# Design review: an antibody Fv against Eubacteriales thioredoxin

A glutamate on a helix of thioredoxin from Eubacteriales marks this site, meeting two heavy-chain loops of the starting antibody Fv. Every structure and outcome here is computed, and none has been checked by experiment.

Target sequence: MKISVTAKNYPQEVLHSEISVLVEFFAAWCAKCAMMESVVDELSEGYDGKVKICQIDIDKNKALAAEFGVGIVPTFVLFKKGKPVSAAGGILSRKVLEDMIKE

Starting Fv: VH: EVQLVESGGGLVQPGGSLRLSCAASGFTFGNFAMNWVRQAPGKGLEWVGQIESIFRGSTTHYAESVKGRFTISRDDSKNSLYLQMNSLKTEDTAVYYCARQLGFYGNLDYWGQGTTVTVSS VL: DIVMTQTPLSLSVTPGQPASISCKSSQSLLNIIGKTSLNWVLQKPGQSPQRLIYEVSNRASGVPDRFSGSGSGTDFTLKISRVEAEDVGVYYCMQSLSLITFGQGTKLEIK

A model of the two together, with the target as the first chain:
């Protein structure tokens, strides 16, 4: 299940998460983000309960995007115990995202 | 439009305590990590410590020279940063600056004008 | 702890001449997002510090284009193509990859 994250729920959903969190930084105008939608949906179903899948709209959450230095969309960041541990941007295959989840 | 104003400096005897404040305006204070940086007379800049943004749980970090004596805190509802200094030593004599950090890896993009602490008998 | 080492510590320059300041870090300053957290700070006489250059080579607002930053990995350089009288002050490199560390500072004087 994908979770929409803002500054309001970020502490609960990302900072204090008991499991790893894969965050997609996206924008509504981003064609590459739209192309990634099906891959992200498949990951959210396949990793339900194992990895939390979150999405942050960079235009609605500029402070969060700036906090993590996000300069392009889509950018995927893996968080463990509230800390970013790896990142990758652009169109990514399911395998690349799965490898990222494993570290 | 971003402003940082330090206050609370003064003359204090060794072993004494002093509390510095930094009043922030023009931005959403809780979204930024804040740092204290000091400069002893005729010396370079020395990082004192940091308090992280709400996104990082407002965790504090300290230079080894001040650990156990200084405590950084923030009150996001008052847009204020604090530095509680205990067990002061003559080597703590300096101008103290607060500085805003832009993002986790970010630079110090805005600095206050500083407040002077003198620790002398 | 990341150590920042500046050279020279003092620099005396005739107006109109170039100046160059070196900064070396004890480890790479490249972060996981692909940006390098090396910054330059200027403190003019009697003033508080101010941002000069961020992320190696980006000039802060209002900084003249005679200032340029370069480098990668652990080796960084600040250059002033033509020193002017208002450039007098102390220049610090600063890393922001892991907390904050300043170099020792380079005092730039005229003549």
């Amino acid at each position: 299940m994908k979770i929409s994250v803002t500054a309001k729920n970020y502490p609960q959903e990302v900072l204090h998460s008991e499991i790893s969190v894969l965050v997609e930084f996206f924008a509504a105008w981003c064609a590459k983000c739209a192309m990634m939608e099906s891959v992200v949906d498949e990951l959210s179903e396949g990793y339900d309960g194992k990895v939390k899948i979150c999405q942050i709209d960079i235009d609605k959450n500029k402070a969060l995007a700036a906090e993590f230095g996000v300069g392009i969309v889509p950018t995927f960041v893996l968080f463990k115990k509230g800390k970013p541990v790896s990142a990758a941007g652009g169109i990514l295959s399911r395998k690349v995202l799965e490898d990222m989840i494993k570290e | 439009e971003v402003q940082l104003v330090e206050s609370g400096g003064g003359l204090v005897q060794p072993g004494g305590s002093l509390r510095l404040s930094c009043a922030a305006s023009g931005f959403t204070f809780g979204n930024f990590a804040m740092n204290w940086v000091r400069q002893a007379p005729g010396k370079g800049l020395e990082w004192v410590g940091q308090i992280e943004s709400i996104f990082r749980g407002s965790t504090t970090h300290y230079a080894e020279s001040v650990k156990g004596r200084f405590t950084i805190s923030r009150d996001d509802s008052k847009n204020s940063l604090y530095l509680q200094m205990n067990s002061l030593k003559t080597e703590d004599t300096a101008v103290y600056y607060c500085a805003r950090q832009l993002g986790f890896y970010g630079n110090l993009d805005y600095w206050g004008q500083g407040t002077t602490v003198t620790v002398s008998s | 702890d990341i150590v920042m080492t500046q050279t020279p510590l003092s620099l005396s320059v005739t107006p109109g001449q170039p100046a160059s300041i070196s900064c070396k870090s004890s480890q790479s300053l490249l972060n996981i997002i692909g940006k390098t957290s090396l910054n330059w700070v200027l403190q003019k006489p009697g003033q508080s510090p101010q941002r000069l250059i961020y992320e190696v080579s980006n000039r802060a607002s209002g900084v003249p284009d005679r200032f340029s930053g370069s480098g990668s990995g652990t080796d960084f350089t600040l250059k002033i193509s033509r020193v002017e009288a208002e450039d007098v002050g102390v220049y610090y490199c600063m890393q922001s990859l892991s907390l904050i560390t300043f170099g020792q500072g380079t005092k730039l004087e005229i003549k």

Numbering is sequential along each chain and follows no antibody scheme. At the start, heavy-chain Phe104 in CDR-H3 forms a backbone-to-backbone hydrogen bond with that glutamate, target Glu67. Heavy-chain Phe55 in CDR-H2 lies against target Ala7, Tyr10, Ala63, Leu64 and Glu67, and heavy-chain Asn31 meets target Ala63. Light-chain Ile32 in CDR-L1 rests on a target strand at Pro84, Val85 and Ser86.

## The helix glutamate and the nearby strands

The predicted interface for heavy-chain Phe104Lys is better than that of the start. The backbone bond to target Glu67 persists and heavy-chain Arg56 settles against that glutamate, while light-chain Ile32 loses target Val85. The lysine adds no contact itself, so its benefit may be indirect. This mutant becomes the running best.

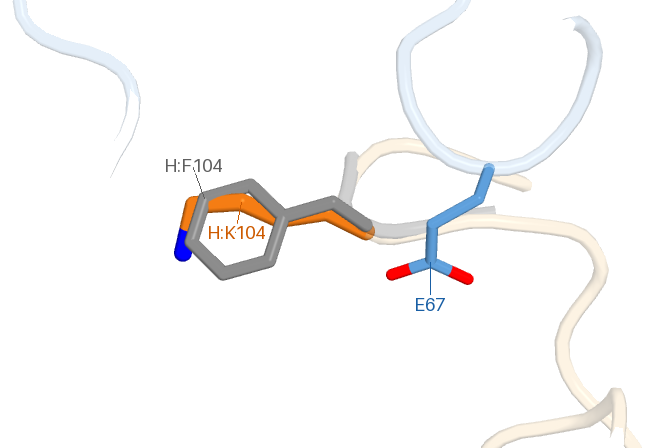
Heavy-chain Phe104Lys beside target Glu67, with the old side chain gray, the new one orange and the target blue. In every panel, a dashed line is a polar contact in that particular model; a bond that most other predictions lack is treated as absent in the text.

The heavy-chain Arg56Lys mutant shows greatly reduced predicted binding and is dropped. Arginine lies against target Glu67, whereas the lysine mutant cannot be placed reliably. Both are positive, so arginine's reach or flat guanidinium group may matter beyond charge.

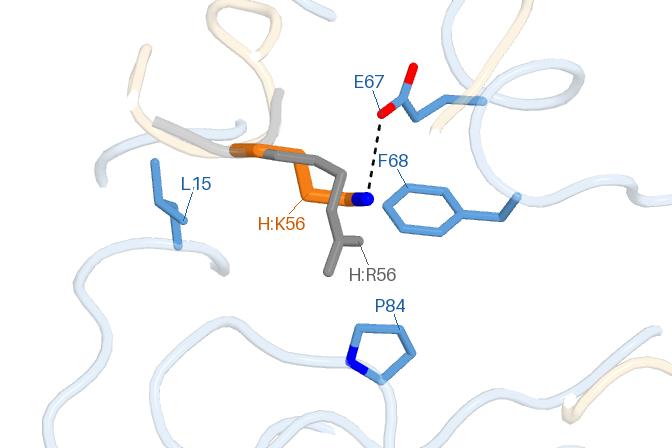
Heavy-chain Arg56Lys with target Leu15, Glu67, Phe68 and Pro84.

Here light-chain Ile32Val with Ile33Val sharply lowers predicted binding, leaving no dependable model of the complex. In the running best, Ile32 covers target Pro84 and Ser86, and Ile33 grazes target Phe68, Gly69, Val77 and Ala87. Valine, one carbon shorter, may fall short at either position. Both isoleucines stay.

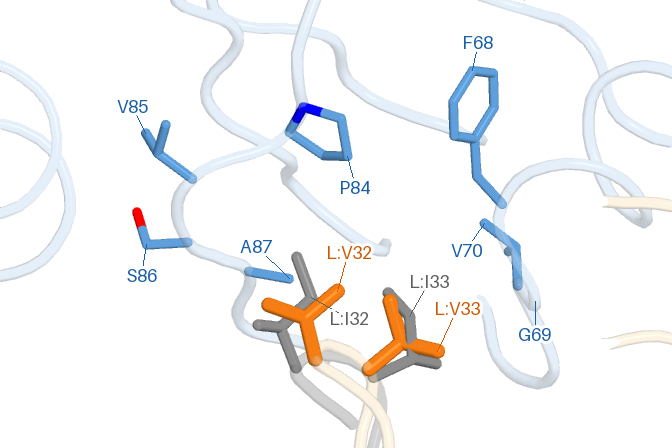
Light-chain Ile32Val and Ile33Val with target Phe68 to Val70 and Pro84 to Ala87.

For heavy-chain Lys104Arg, the predicted interface is far worse than that of the running best, so lysine stays. The mutant's placement is uncertain. Lysine bonds to target Glu67 through its backbone, which arginine shares, so the contacts do not explain the loss.

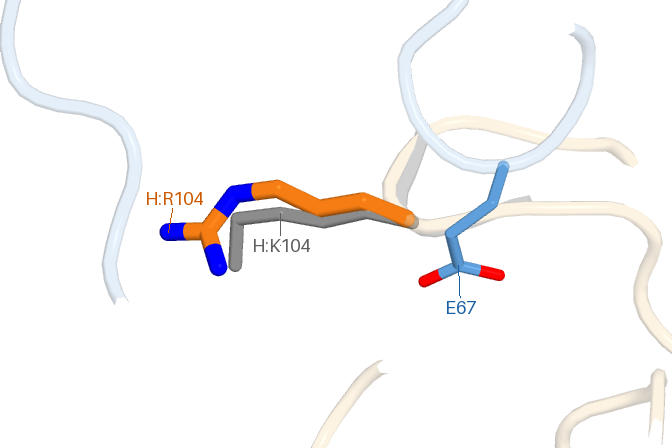
Heavy-chain Lys104Arg beside target Glu67.

## CDR-H3 and CDR-L1 around target Phe68

The mutant with heavy-chain Leu102Tyr and Lys104Ile shows greatly improved predicted binding and becomes the running best. Tyr102 rests on target Ala66, which leucine only brushes. Ile104 keeps the backbone bond and adds packing against target Glu67, Phe68 and Pro84. Light-chain Ile32 gains target Val85 and Ala87, while heavy-chain Arg56 leaves target Glu67. A branched hydrocarbon plausibly suits the phenylalanine and proline rings, although neither replacement can be credited alone.

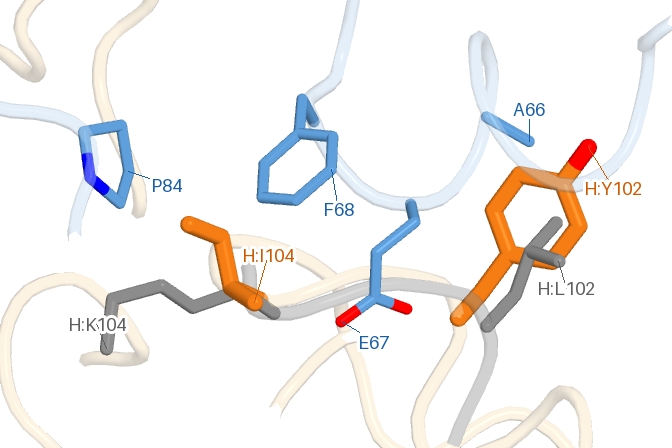
Heavy-chain Leu102Tyr and Lys104Ile with target Ala66, Glu67, Phe68 and Pro84.

Here heavy-chain Tyr102Gln with light-chain Ile33Phe raises predicted binding, and both are carried forward. Gln102 gives up target Ala66 and finds no lasting partner. Light-chain position 33 trades target Gly69 for Phe68, Thr75, Val77 and Ala87, a largely nonpolar patch suited to an aromatic ring. Heavy-chain Phe55 loses target Ala7, and heavy-chain Ile104 loses its packing against target Glu67. The new ring may outweigh these losses, but its effect is not isolated.

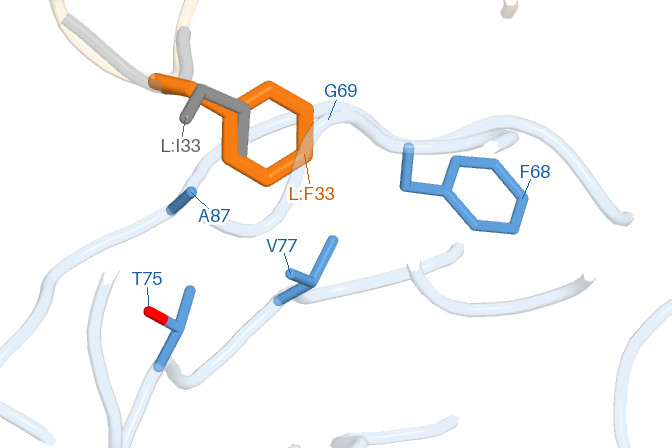
Light-chain Ile33Phe with target Phe68, Gly69, Thr75, Val77 and Ala87.

## CDR-H2 at target Glu67

The modelled interface for heavy-chain Ser53Lys is far worse than that of the running best, so serine stays. Serine hydrogen-bonds to target Glu67, while the mutant finds no convincing position. Despite its complementary charge, lysine is probably too long for this spot.

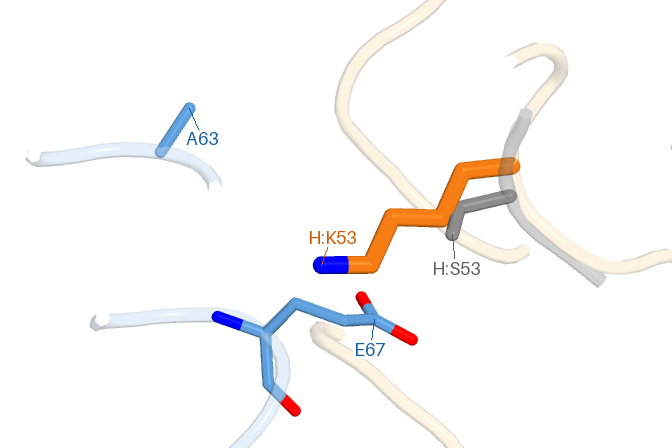
Heavy-chain Ser53Lys laid onto the earlier design's pose, with target Ala63 and Glu67.

The heavy-chain Arg56Asp mutant shows much weaker predicted binding and is dropped. In the running best, arginine again lies against target Glu67. Aspartate puts a negative charge near that glutamate and the Fv shifts, which suggests repulsion on top of the loss of arginine's shape.

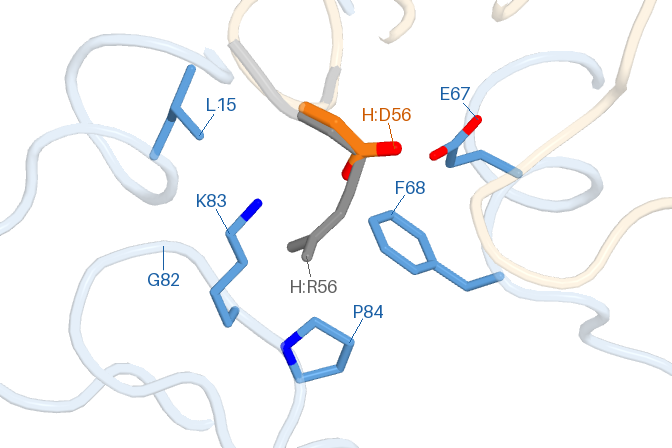
Heavy-chain Arg56Asp with target Leu15, Glu67, Phe68 and Gly82 to Pro84.

Here heavy-chain Ser53Arg with Ile104Phe steeply lowers predicted binding, and neither is kept. The pair removes serine's bond to target Glu67 and isoleucine's fit against target Phe68 and Pro84, and no trustworthy complex emerges. Either larger side chain could crowd the interface.

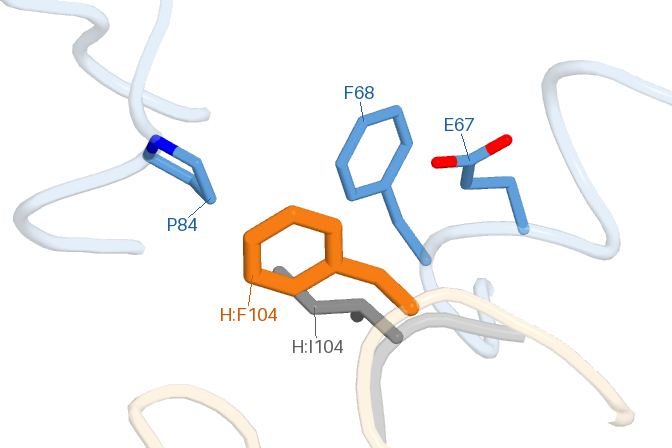
Heavy-chain Ile104Phe with target Glu67, Phe68 and Pro84.

## Along the helix and the strand surface

For heavy-chain Gly103Phe with light-chain Phe33Leu, the predicted interface is far worse than that of the running best, which stands. The mutant has no settled position. Gly103 skims target Ala66 and Glu67, perhaps leaving no room for a ring, and leucine may cover less of the patch around target Phe68 and Val77.

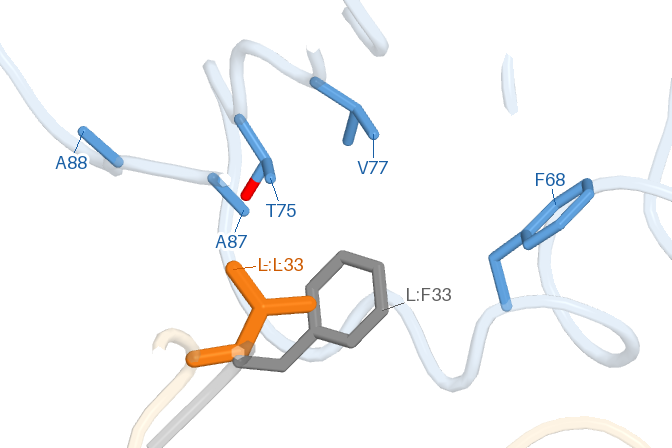
Light-chain Phe33Leu laid onto the earlier design's pose, with target Phe68, Thr75, Val77, Ala87 and Ala88.

The mutant with heavy-chain Asn31Arg and Ser53Gly shows reduced predicted binding and is set aside. Arg31 presses against target Ala63, which asparagine by now only grazes, and heavy-chain Phe55 regains target Ala7. Glycine, however, loses serine's hydrogen bond to target Glu67, and the added packing apparently does not compensate.

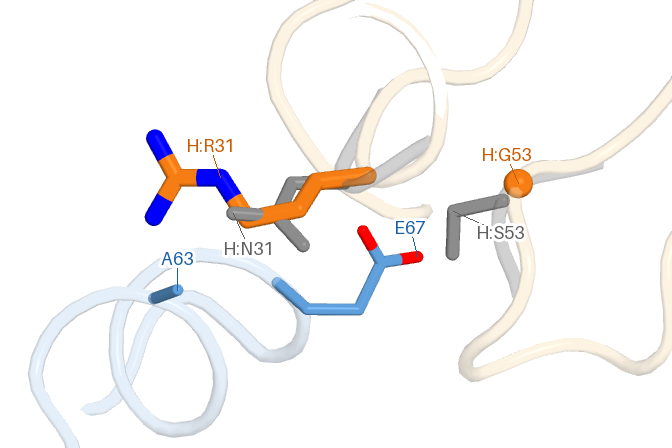
Heavy-chain Asn31Arg and Ser53Gly with target Ala63 and Glu67.

Here heavy-chain Gly103Tyr with light-chain Ile32Thr greatly lowers predicted binding, and both are discarded. The Fv cannot be positioned with confidence. Tyrosine may crowd target Ala66 and Glu67, while the smaller, polar threonine may poorly replace isoleucine along target Pro84 to Ala87. Either could be responsible.

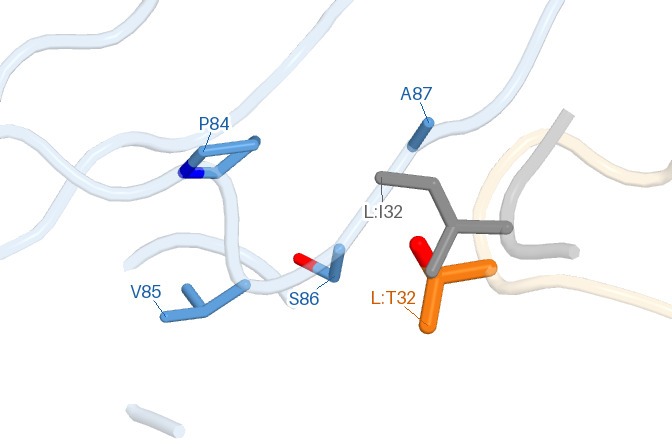
Light-chain Ile32Thr with target Pro84, Val85, Ser86 and Ala87.

## The target's N-terminal edge and CDR-H3

The computed interface for heavy-chain Phe55Ile with Gly57Thr is worse than that of the running best, so neither is kept. Ile55 retains target Tyr10, Ala63 and Leu64 and gains Ala7, but loses Glu67. Thr57 meets target Pro11 and Leu15, where glycine only brushes Leu15, and heavy-chain Arg56 gains a hydrogen bond to target Tyr10. These additions may be worth less than a ring against the glutamate.

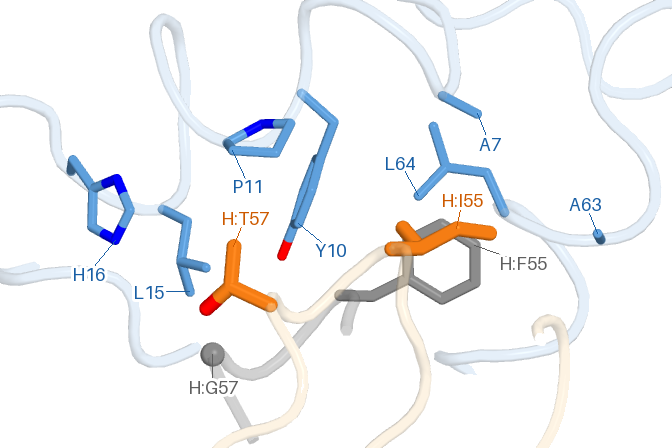
Heavy-chain Phe55Ile and Gly57Thr with target Ala7, Tyr10, Pro11, Leu15, Ala63 and Leu64.

The heavy-chain Ile54Val mutant shows essentially unchanged predicted binding, and isoleucine stays. Both side chains only just reach target Leu15, so the extra carbon probably contributes little.

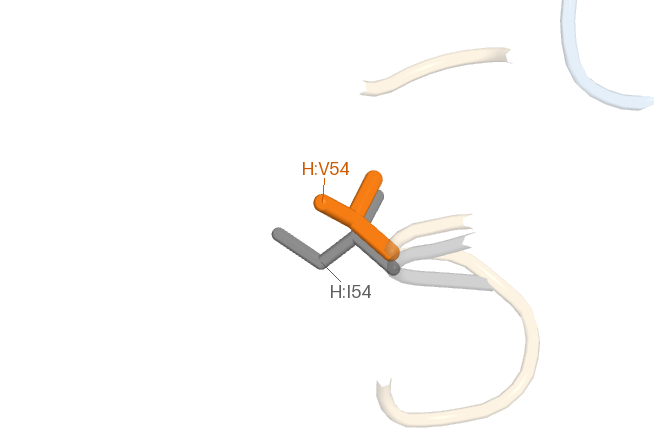
Heavy-chain Ile54Val, with no target residue close enough to be drawn.

Here heavy-chain Ile54Trp with Ile104Trp sharply lowers predicted binding, and the pair is dropped. Trp54 reaches target Ala7 and Pro11. Trp104 keeps the backbone bond and lies against target Glu67, Phe68 and Pro84, while light-chain Ile32 loses target Ala87. The added bulk may strain the fit, but the contacts hardly explain so large a fall.

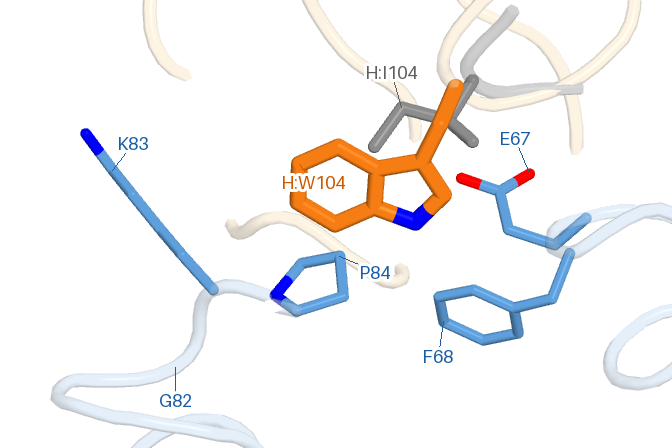
Heavy-chain Ile104Trp with target Glu67, Phe68 and Gly82 to Pro84.

For heavy-chain Gln102Ile with Ile104Arg, the predicted interface is far worse than that of the running best, which stands. Position 102 remains without a stable contact. Arg104 keeps the backbone bond and target Pro84 but loses target Phe68. Heavy-chain Ser53 also loses its bond to target Glu67, and light-chain Ile32 loses target Ala87. Arginine is the likelier cause, since it also fares badly here as a single replacement.

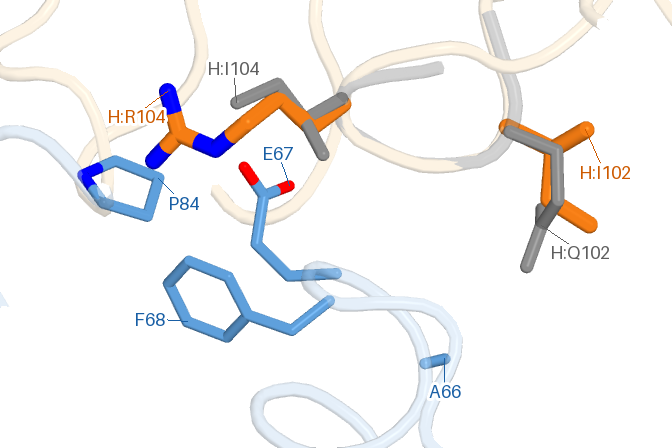
Heavy-chain Gln102Ile and Ile104Arg with target Ala66, Glu67, Phe68 and Pro84.

## The whole interface

The best design overall carries heavy-chain Leu102Gln and Phe104Ile with light-chain Ile33Phe. Its interface is modelled with confidence and predicted to be far better than the start's.

Final Fv: VH: EVQLVESGGGLVQPGGSLRLSCAASGFTFGNFAMNWVRQAPGKGLEWVGQIESIFRGSTTHYAESVKGRFTISRDDSKNSLYLQMNSLKTEDTAVYYCARQQGIYGNLDYWGQGTTVTVSS VL: DIVMTQTPLSLSVTPGQPASISCKSSQSLLNIFGKTSLNWVLQKPGQSPQRLIYEVSNRASGVPDRFSGSGSGTDFTLKISRVEAEDVGVYYCMQSLSLITFGQGTKLEIK

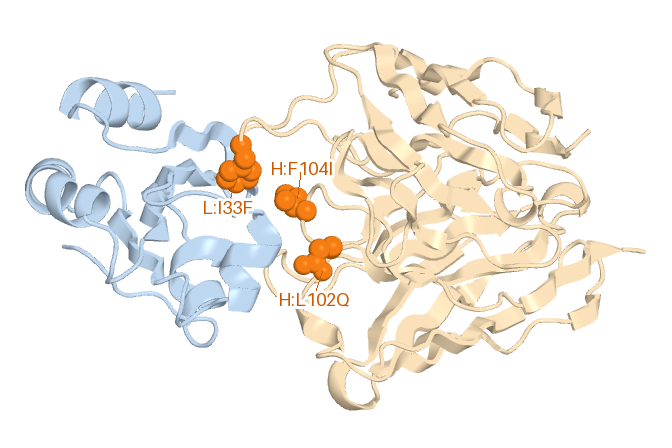
The whole final complex, with the target pale blue, the Fv pale orange and side chains that differ from the start as orange spheres.

The predictions favor a binder that surrounds target Glu67. On the heavy chain, that means a small hydrogen-bonding serine at 53, an aromatic ring at 55, arginine at 56 and a backbone bond from 104. They also favor nonpolar cover nearby: heavy-chain Ile104 on target Phe68 and Pro84, light-chain Ile32 along target Pro84 to Ala87, and light-chain Phe33 on target Phe68, Thr75, Val77 and Ala87. Heavy-chain position 54 tolerates valine, and position 102 need not touch the target.

Single replacements argue against lysine at heavy-chain 53, lysine or aspartate at 56, and arginine at 104. Paired replacements argue, less firmly, against aromatic bulk at heavy-chain 103 or 104 and against smaller side chains at light-chain 32 and 33.